Student: The target is a ferritin-like diiron domain-containing protein from Actinomycetes: MATGETGFTDVEFDLISVQYHSLKAGHDYGQYVRDAENAGRDDIASFFREVMQQDSERAHRCHQYLGEIMSAKGGQPG

The starting binder is an antibody Fv: VH: QVQLQQWGAGLLKPSETLSLTCAVYGGSLSGYLWSWIRQPPGKGLEWIGEINQFGIANYNPSLKSRVTMSVDTSKNQFSLKVSSVTAADTAVYFCAREIDDKETSDVWGKGTTVTVSS VL: QSVLTQPPSASGTPGQRVSISCSGSSSDMYAALVWWYQQLPGTAPKLLIFFNSFRPSGVPDRFSGSKSGTSASLAISGLRSEDEADYYCAALLLDTPTWVFGTGTKVTVL

Structure prediction before any mutation:
């Protein structure tokens, strides 16, 4: 992996990493919601559900920025 | 360093339940997603699902009604069950660790051949 | 139903460049992150490319990946006889998020 050698390559990698981890975080938060419910803390369970929604929004925003970066690079059909 | 060893019954009759287990050596289940992928003879790869250390799984929508994955953290293992098998479930089944930017080493089991006979 | 389509085959002579496409519906590929795998006969798949275009350590730089809109591509430059294998794209779909493998491409070195 050749991170940090060009500005656009580094930013593209960083956006993809954030997008990927945002998409995958739901596996952990599903357990956290259950833990909060089992402890009788529905307020905390609601908070974790809110975080899951924010992760989904963040992943979509990363996708939008990645689209802008790929357009600036003059993407060609493959 | 990390190695996967997989096992399970290789010959099944229709309607039985396929059960496979994958053990993780040289690393921990925690912090990664763990997958099952299958490949029917002479055909392409099909993702079955993935699971984390808490037992939270996400499945291929076309298989979801018949598939269950589980983890046993005390044994550092994860498992696959496929219910109500038919000849269409005949395949080589692989376990694997999902790649991300924290750990880019590709890790797969050697595969288990499962044949469903009539 | 998500379907990732690859050409069933591709070929070249040693030293040539071979490209393999991976296409899905606009909604599937627009939001997808793409991996590429090589599968030699009788073995488990091996990762070549992750996050659309990045190579894990140990993969030669003659393998490159790209993604543009609804299409992804793997290129093999400086083709060698050991590159004769099946190649699969795999996409992580944004909305579900679930994985879908491509239909596979058999690369033949002439």
């Amino acid at each position: 992996m050749a991170t940090g050698e060009t500005g656009f390559t580094d930013v593209e990698f960083d956006l993809i990493s954030v997008q990927y981890h945002s998409l995958k975080a739901g596996h952990d938060y599903g357990q956290y919601v259950r833990d909060a419910e089992n402890a009788g803390r529905d307020d905390i369970a609601s908070f974790f559900r809110e975080v899951m929604q924010q992760d989904s929004e963040r992943a979509h925003r990363c996708h939008q920025y990645l689209g802008e970066i790929m357009s600036a690079k003059g993407g060609q059909p493959g | 360093q990390v190695q996967l060893q997989q096992w399970g019954a290789g010959l099944l009759k229709p309607s039985e339940t396929l059960s496979l287990t994958c053990a993780v050596y040289g690393g921990s289940l925690s912090g990664y997603l763990w997958s099952w992928i299958r490949q029917p003879p002479g055909k392409g790869l099909e993702w079955i699902g993935e699971i984390n250390q808490f037992g939270i799984a996400n499945y291929n929508p076309s298989l979801k009604s018949r598939v269950t994955m589980s983890v046993d953290t005390s044994k550092n293992q994860f498992s696959l069950k496929v219910s109500s098998v038919t000849a269409a479930d005949t395949a080589v089944y692989f376990c694997a660790r999902e790649i991300d930017d924290k750990e880019t080493s590709d890790v797969w089991g050697k595969g288990t051949t499962v044949t469903v006979s009539s | 139903q998500s379907v990732l389509t690859q050409p069933p085959s591709a070929s070249g002579t040693p030293g040539q460049r071979v490209s393999i496409s991976c296409s899905g519906s606009s909604s599937d590929m627009y939001a997808a992150l793409v991996w590429w795998y090589q599968q030699l006969p009788g073995t488990a798949p091996k990762l070549l490319i992750f996050f659309n275009s990045f190579r894990p350590s140990g993969v030669p730089d003659r393998f490159s990946g790209s993604k543009s809109g609804t299409s992804a591509s793997l290129a093999i430059s400086g083709l060698r006889s050991e590159d004769e294998a099946d190649y699969y794209c795999a996409a992580l779909l944004l909305d579900t998020p679930t994985w879908v493998f491509g239909t596979g491409t058999k690369v033949t070195v002439l």

Where do they meet?

Tutor: On a largely helical surface. I'll mark antibody residues HC or LC for heavy or light chain, numbered sequentially along each; unmarked residues are the target's. HC Glu50 and HC Glu98 form salt bridges with Lys24, LC Phe51 lies against Phe13, Ile16, Ser17 and Tyr20, and LC Tyr30 reaches His63. All structures and binding changes here come from a model's assessment of each variant's interface, not from measurement.

Student: What does LC A31G do in CDR-L1?

Tutor: Predicted binding is greatly improved. The alanine only grazes His63, whereas the glycine's backbone hydrogen-bonds to Gln19. Losing the methyl group probably gives the loop room or flexibility to settle there. This mutant becomes the template, the design on which further mutations are made.

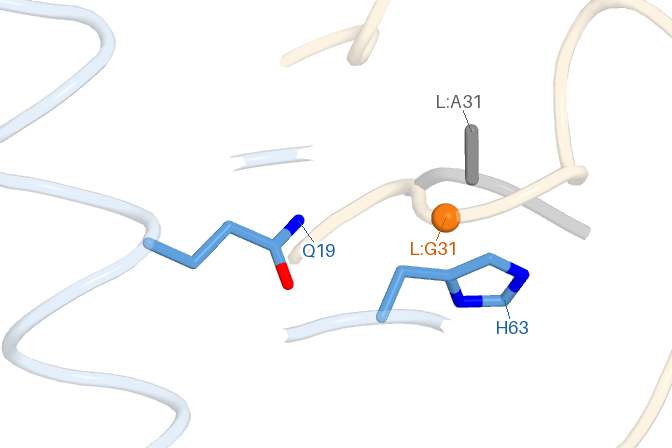
LC A31G near Gln19 and His63, with the old side chain gray, the new residue orange and target residues blue. Only one of the repeated predictions is pictured each time, with dashes for its possible hydrogen bonds; the discussion ignores those that don't recur across predictions.

Student: And HC E50H with LC L92Q?

Tutor: The pair underperforms badly in silico. In the template, HC Glu50 pairs with Lys24, while LC Leu92 touches Tyr20, Leu23 and Lys24. The mutant cannot be placed reliably, so its contacts are unknown. Removing a countercharge or making a hydrophobic contact polar could each be responsible.

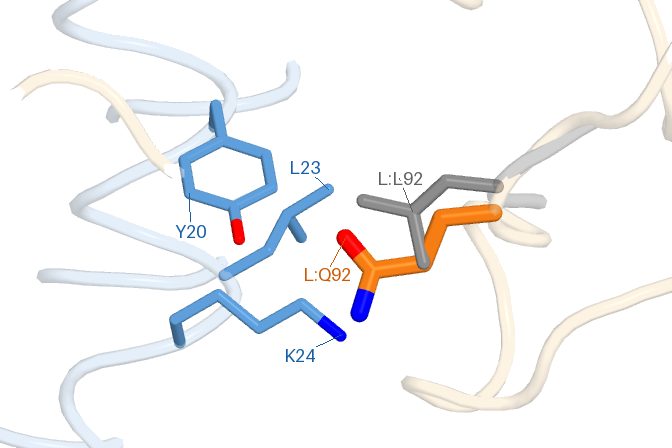
LC L92Q, overlaid on the template's pose, with target Tyr20, Leu23 and Lys24.

Student: What about LC Y30E?

Tutor: It outperforms the template in silico and replaces it. Tyrosine rests against His63; glutamate keeps that contact and adds a hydrogen bond. A carboxylate is a good partner for a histidine ring, which may explain the gain.

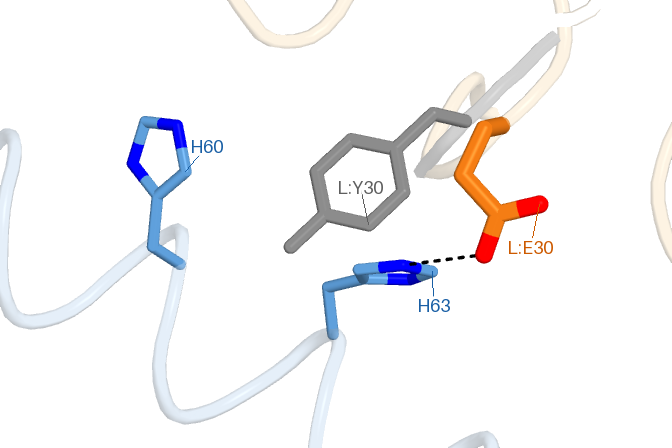
LC Y30E beside target His60 and His63.

Student: How does LC L94F fare in CDR-L3?

Tutor: Predicted binding is sharply reduced. Phenylalanine meets the same residues as leucine: Gln19, Leu23, Ala59, His60 and His63. But the antibody shifts, and contacts elsewhere disappear, including HC Asn52 against His27 and LC Phe54 against Thr9. The ring seems too bulky to fit without disturbing the rest.

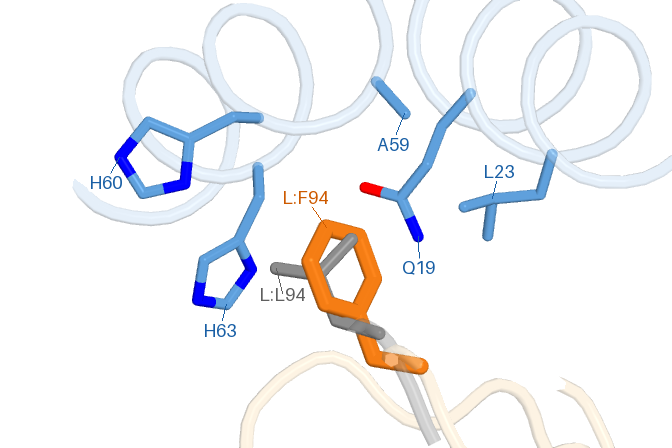
LC L94F among target Gln19, Leu23, Ala59, His60 and His63.

Student: And HC A57F, in CDR-H2?

Tutor: This mutant underperforms in silico. Like alanine, phenylalanine hardly reaches His27, and HC Glu50 loses its contact with that histidine. The added bulk apparently gains nothing and may unsettle its neighbours.

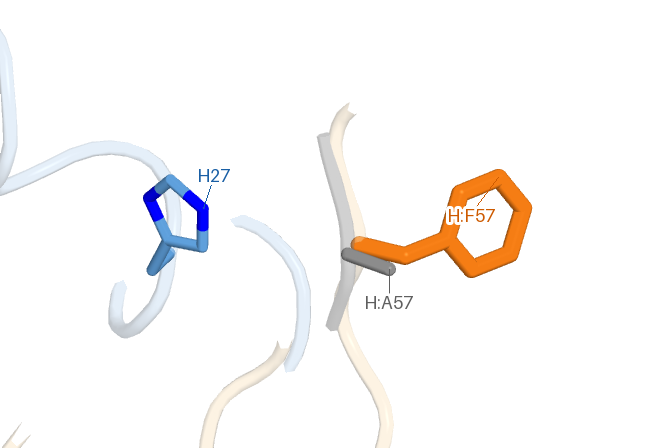
HC A57F near target His27.

Student: What happens with LC L94N?

Tutor: Predicted binding is much reduced. Asparagine trades leucine's broad packing for hydrogen bonds to Gln19 and His60. Elsewhere, HC Asn58 gains contact with His27, while LC Glu30 stops packing against His63. The new bonds probably cannot repay the lost hydrophobic contact around Leu23.

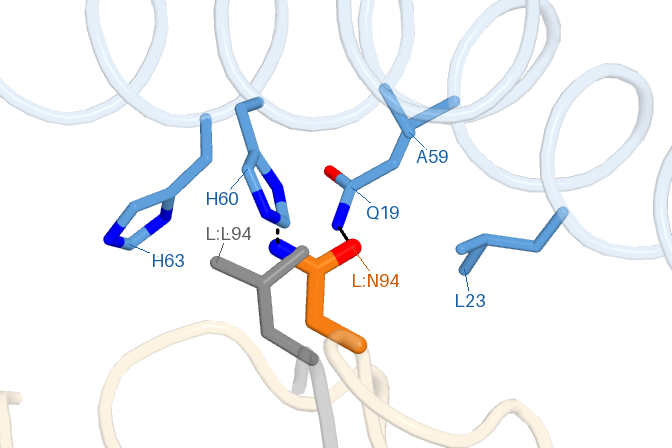
LC L94N with target Gln19, Leu23, Ala59, His60 and His63.

Student: Does HC D100E matter in CDR-H3?

Tutor: Yes, it underperforms in silico. Either acid lies against Tyr20 and His21, but with glutamate, neighbouring HC Asp101 loses its Phe13 contact and its hydrogen bonds to Ser17 and His21. The charge is the same, so the extra length may be displacing the loop.

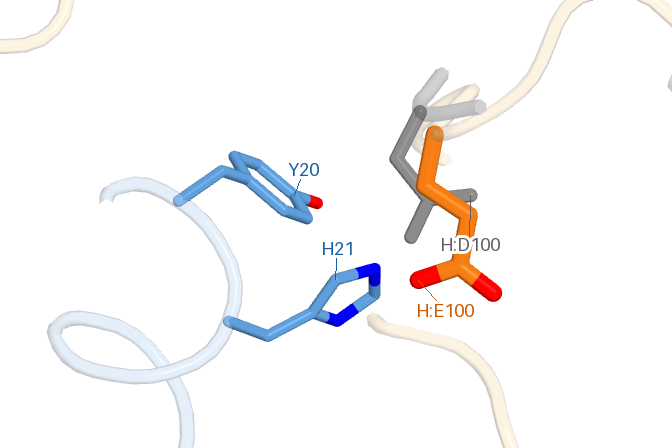
HC D100E beside target Tyr20 and His21.

Student: What about LC L94I?

Tutor: Predicted binding is essentially unchanged, and the template keeps leucine. Isoleucine retains only the Leu23 and His60 contacts, yet that appears sufficient. Taken with phenylalanine and asparagine, this suggests a preference for a medium-sized aliphatic side chain.

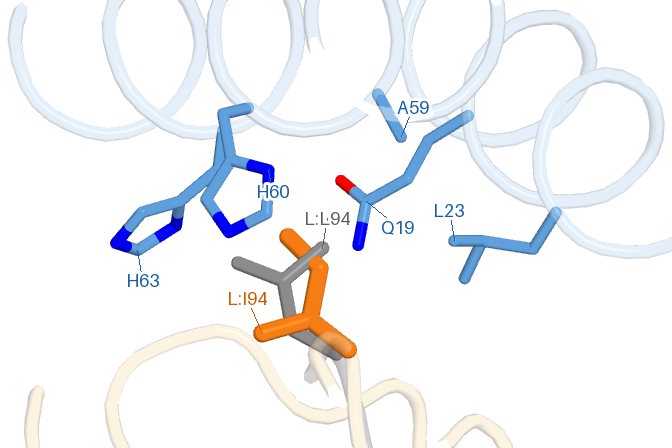
LC L94I amid target Gln19, Leu23, Ala59, His60 and His63.

Student: And LC F54S together with LC D95Y?

Tutor: Together they reduce predicted binding. Serine gives up the ring's packing against Thr9 and Phe13, merely brushing Thr3 and Phe13. Tyrosine touches His60 but lacks aspartate's hydrogen bond to it. Either loss could matter, and this mutant cannot separate them.

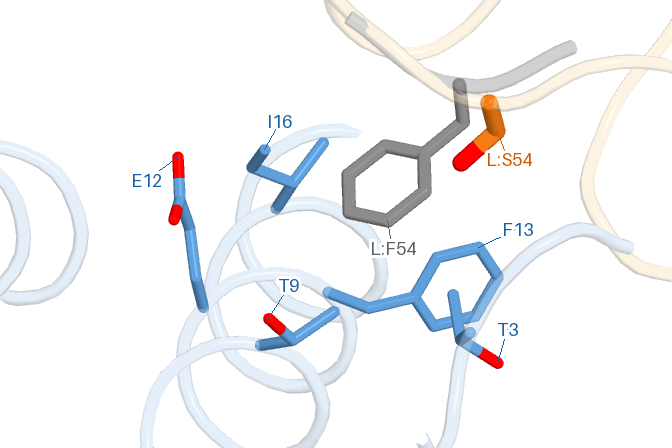
LC F54S near target Thr3, Thr9, Glu12, Phe13 and Ile16.

Student: How about HC F54M with LC G31T?

Tutor: That combination underperforms by a wide margin in silico. HC Phe54 lies against Asp28, Gln31 and Tyr32, whereas methionine finds no stable partner. Threonine touches His63 but forfeits glycine's backbone bond to Gln19, and several HC contacts with His27 vanish. Since alanine at LC 31 also lacks that bond, I suspect the threonine, though it isn't isolated here.

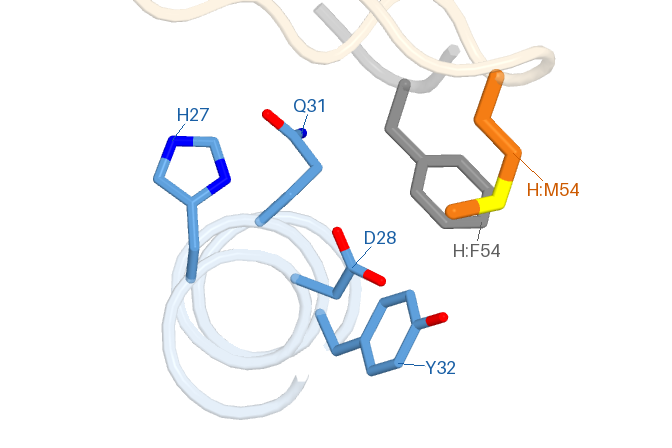
HC F54M with target His27, Asp28, Gln31 and Tyr32.

Student: What does LC F51Q do in CDR-L2?

Tutor: Predicted binding is severely reduced. Phenylalanine spans Phe13, Ile16, Ser17 and Tyr20, along successive helical turns; with glutamine, no dependable arrangement of the complex emerges. A flexible polar amide is probably a poor cover for this largely hydrophobic patch.

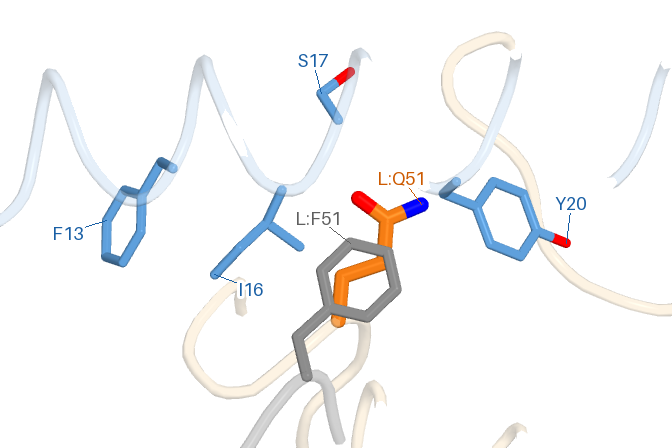
LC F51Q with target Phe13, Ile16, Ser17 and Tyr20.

Student: And HC F54R with LC F51L?

Tutor: In silico, the mutant strongly underperforms. Leucine holds Ile16 and Tyr20 but misses Phe13 and Ser17, while arginine keeps only Tyr32 of HC Phe54's partners. The antibody repositions, making some new contacts but losing others to Thr9, Ile16 and His27. Leucine may be too small for the patch, although arginine could share the blame.

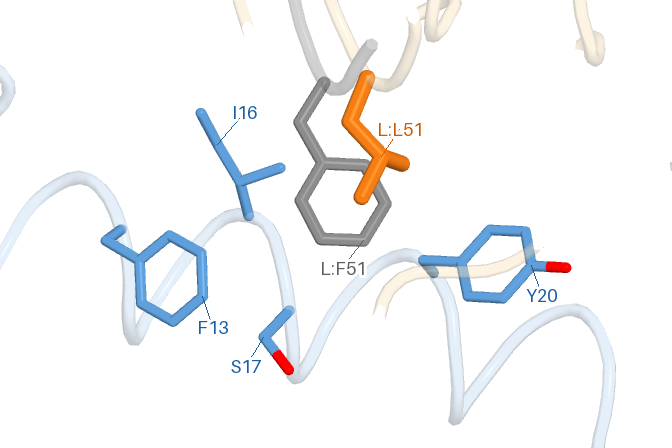
LC F51L beside target Phe13, Ile16, Ser17 and Tyr20.

Student: What of HC F54G with LC L33I?

Tutor: Predicted binding is about the same, so neither is kept. Isoleucine meets Ile16, Gln19 and Tyr20, as leucine does. Glycine only skims Gln31 and Arg34, and LC Glu30 loses its packing against His63, but HC Glu50 and the HC Ile56 backbone gain hydrogen bonds to His27. The HC Phe54 ring looks dispensable, at least in this combination.

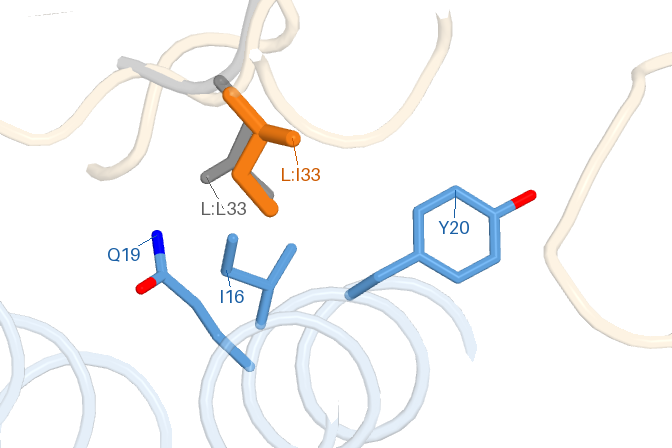
LC L33I next to target Ile16, Gln19 and Tyr20.

Student: How does HC D100R with LC N52D compare?

Tutor: It underperforms heavily in silico. Arginine still meets Tyr20 and His21, adding a backbone hydrogen bond to the latter, and HC Lys102 reaches Phe13. However, HC Asp101 loses the same contacts as with HC D100E. LC 52 scarcely touches Ile16 before or after, so a disturbed CDR-H3 is the likelier cause, though unproven.

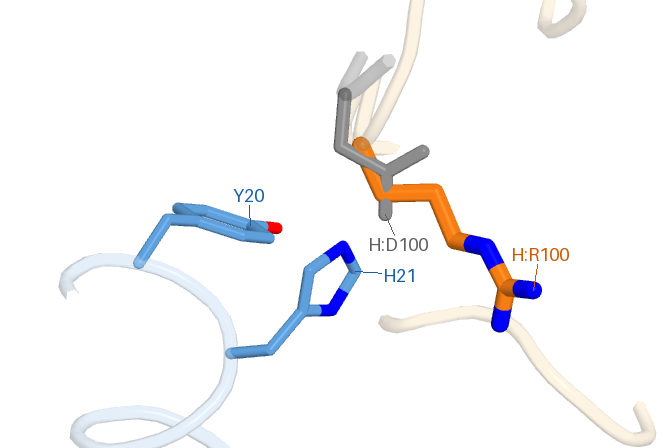
HC D100R near target Tyr20 and His21.

Student: And HC K102P with LC P97V?

Tutor: Predicted binding is improved, and this becomes the template. HC Lys102 has no lasting contact, whereas proline rests against Met1 and Phe13. LC Val97 keeps its predecessor's Leu23 contact. HC Ile56 and HC Asn58 also gain contacts, while HC Leu33, HC Glu50 and HC Asn52 lose ones with His27. Proline's compact nonpolar ring plausibly suits Phe13, but the credit belongs to the pair.

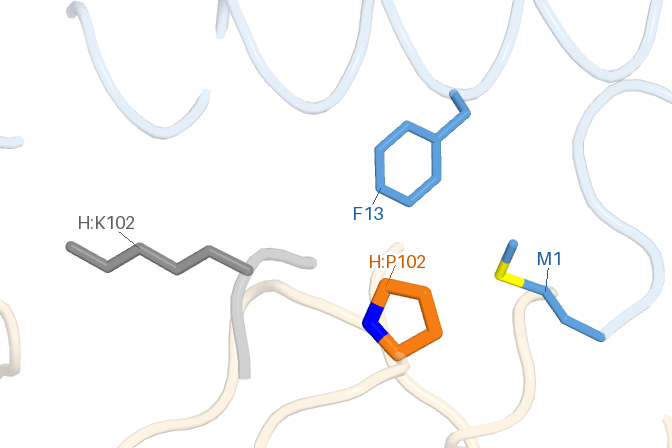
HC K102P with target Met1 and Phe13, the previous binder overlaid on the new pose.

Student: What about HC D100Y with LC F51L?

Tutor: Predicted binding is greatly reduced. Tyrosine touches Tyr20 and His21 but drops the hydrogen bond that aspartate now makes to His21. Leucine again misses Phe13 and Ser17, and both HC Pro102 and LC Phe50 let go of Phe13. Uncovering that ring is probably costly, though both mutations may contribute.

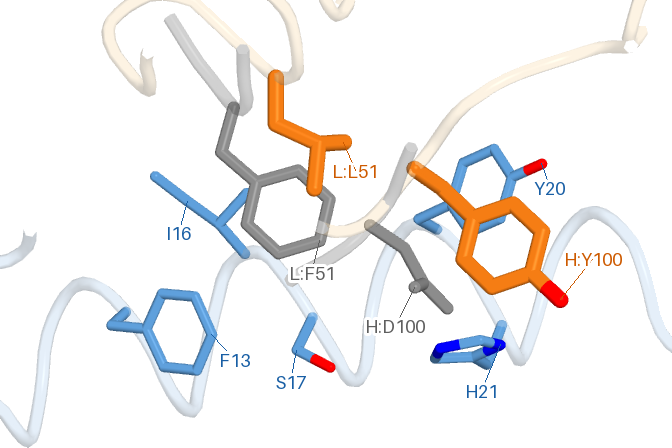
LC F51L and HC D100Y with target Phe13, Ile16, Ser17, Tyr20 and His21.

Student: Which design comes out best overall?

Tutor: The template carrying LC A31G, LC Y30E, LC P97V and HC K102P. It far outperforms the start in silico, and its interface is confidently predicted.

Its sequence is: VH: QVQLQQWGAGLLKPSETLSLTCAVYGGSLSGYLWSWIRQPPGKGLEWIGEINQFGIANYNPSLKSRVTMSVDTSKNQFSLKVSSVTAADTAVYFCAREIDDPETSDVWGKGTTVTVSS VL: QSVLTQPPSASGTPGQRVSISCSGSSSDMEGALVWWYQQLPGTAPKLLIFFNSFRPSGVPDRFSGSKSGTSASLAISGLRSEDEADYYCAALLLDTVTWVFGTGTKVTVL

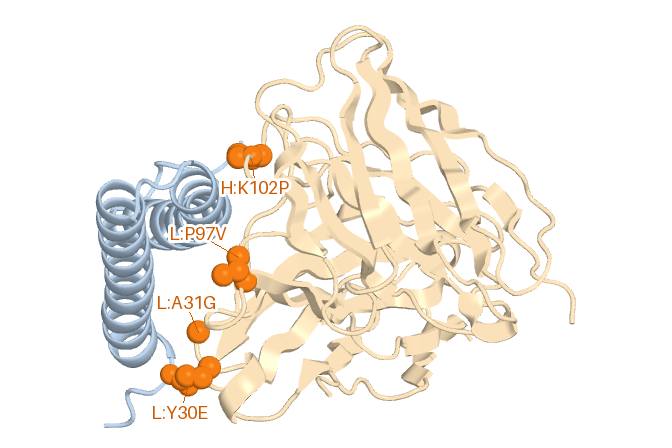
The whole final complex, with the target pale blue, the binder pale orange and side chains that differ from the start as orange spheres.

Student: So what does this target want from a binder?

Tutor: The predictions favor hydrophobic cover over Phe13, Ile16 and Tyr20, centred on an aromatic LC Phe51 and supported by LC Leu33, LC Trp35, LC Phe50, LC Phe54, LC Leu92 and HC Pro102. By Leu23 and His60, they favor leucine or isoleucine at LC 94.

Around that core, the best model places acids: HC Glu50 and HC Glu98 at Lys24, LC Glu30 at His63, LC Asp95 at His60, and the short HC Asp100 at His21. Glycine is preferred at LC 31, where the backbone meets Gln19.

The predictions discourage polar replacements at LC 51 or LC 94, an aromatic ring at LC 94 or HC 57, and longer side chains at HC 100. A new hydrogen bond is most promising when the packing around it survives.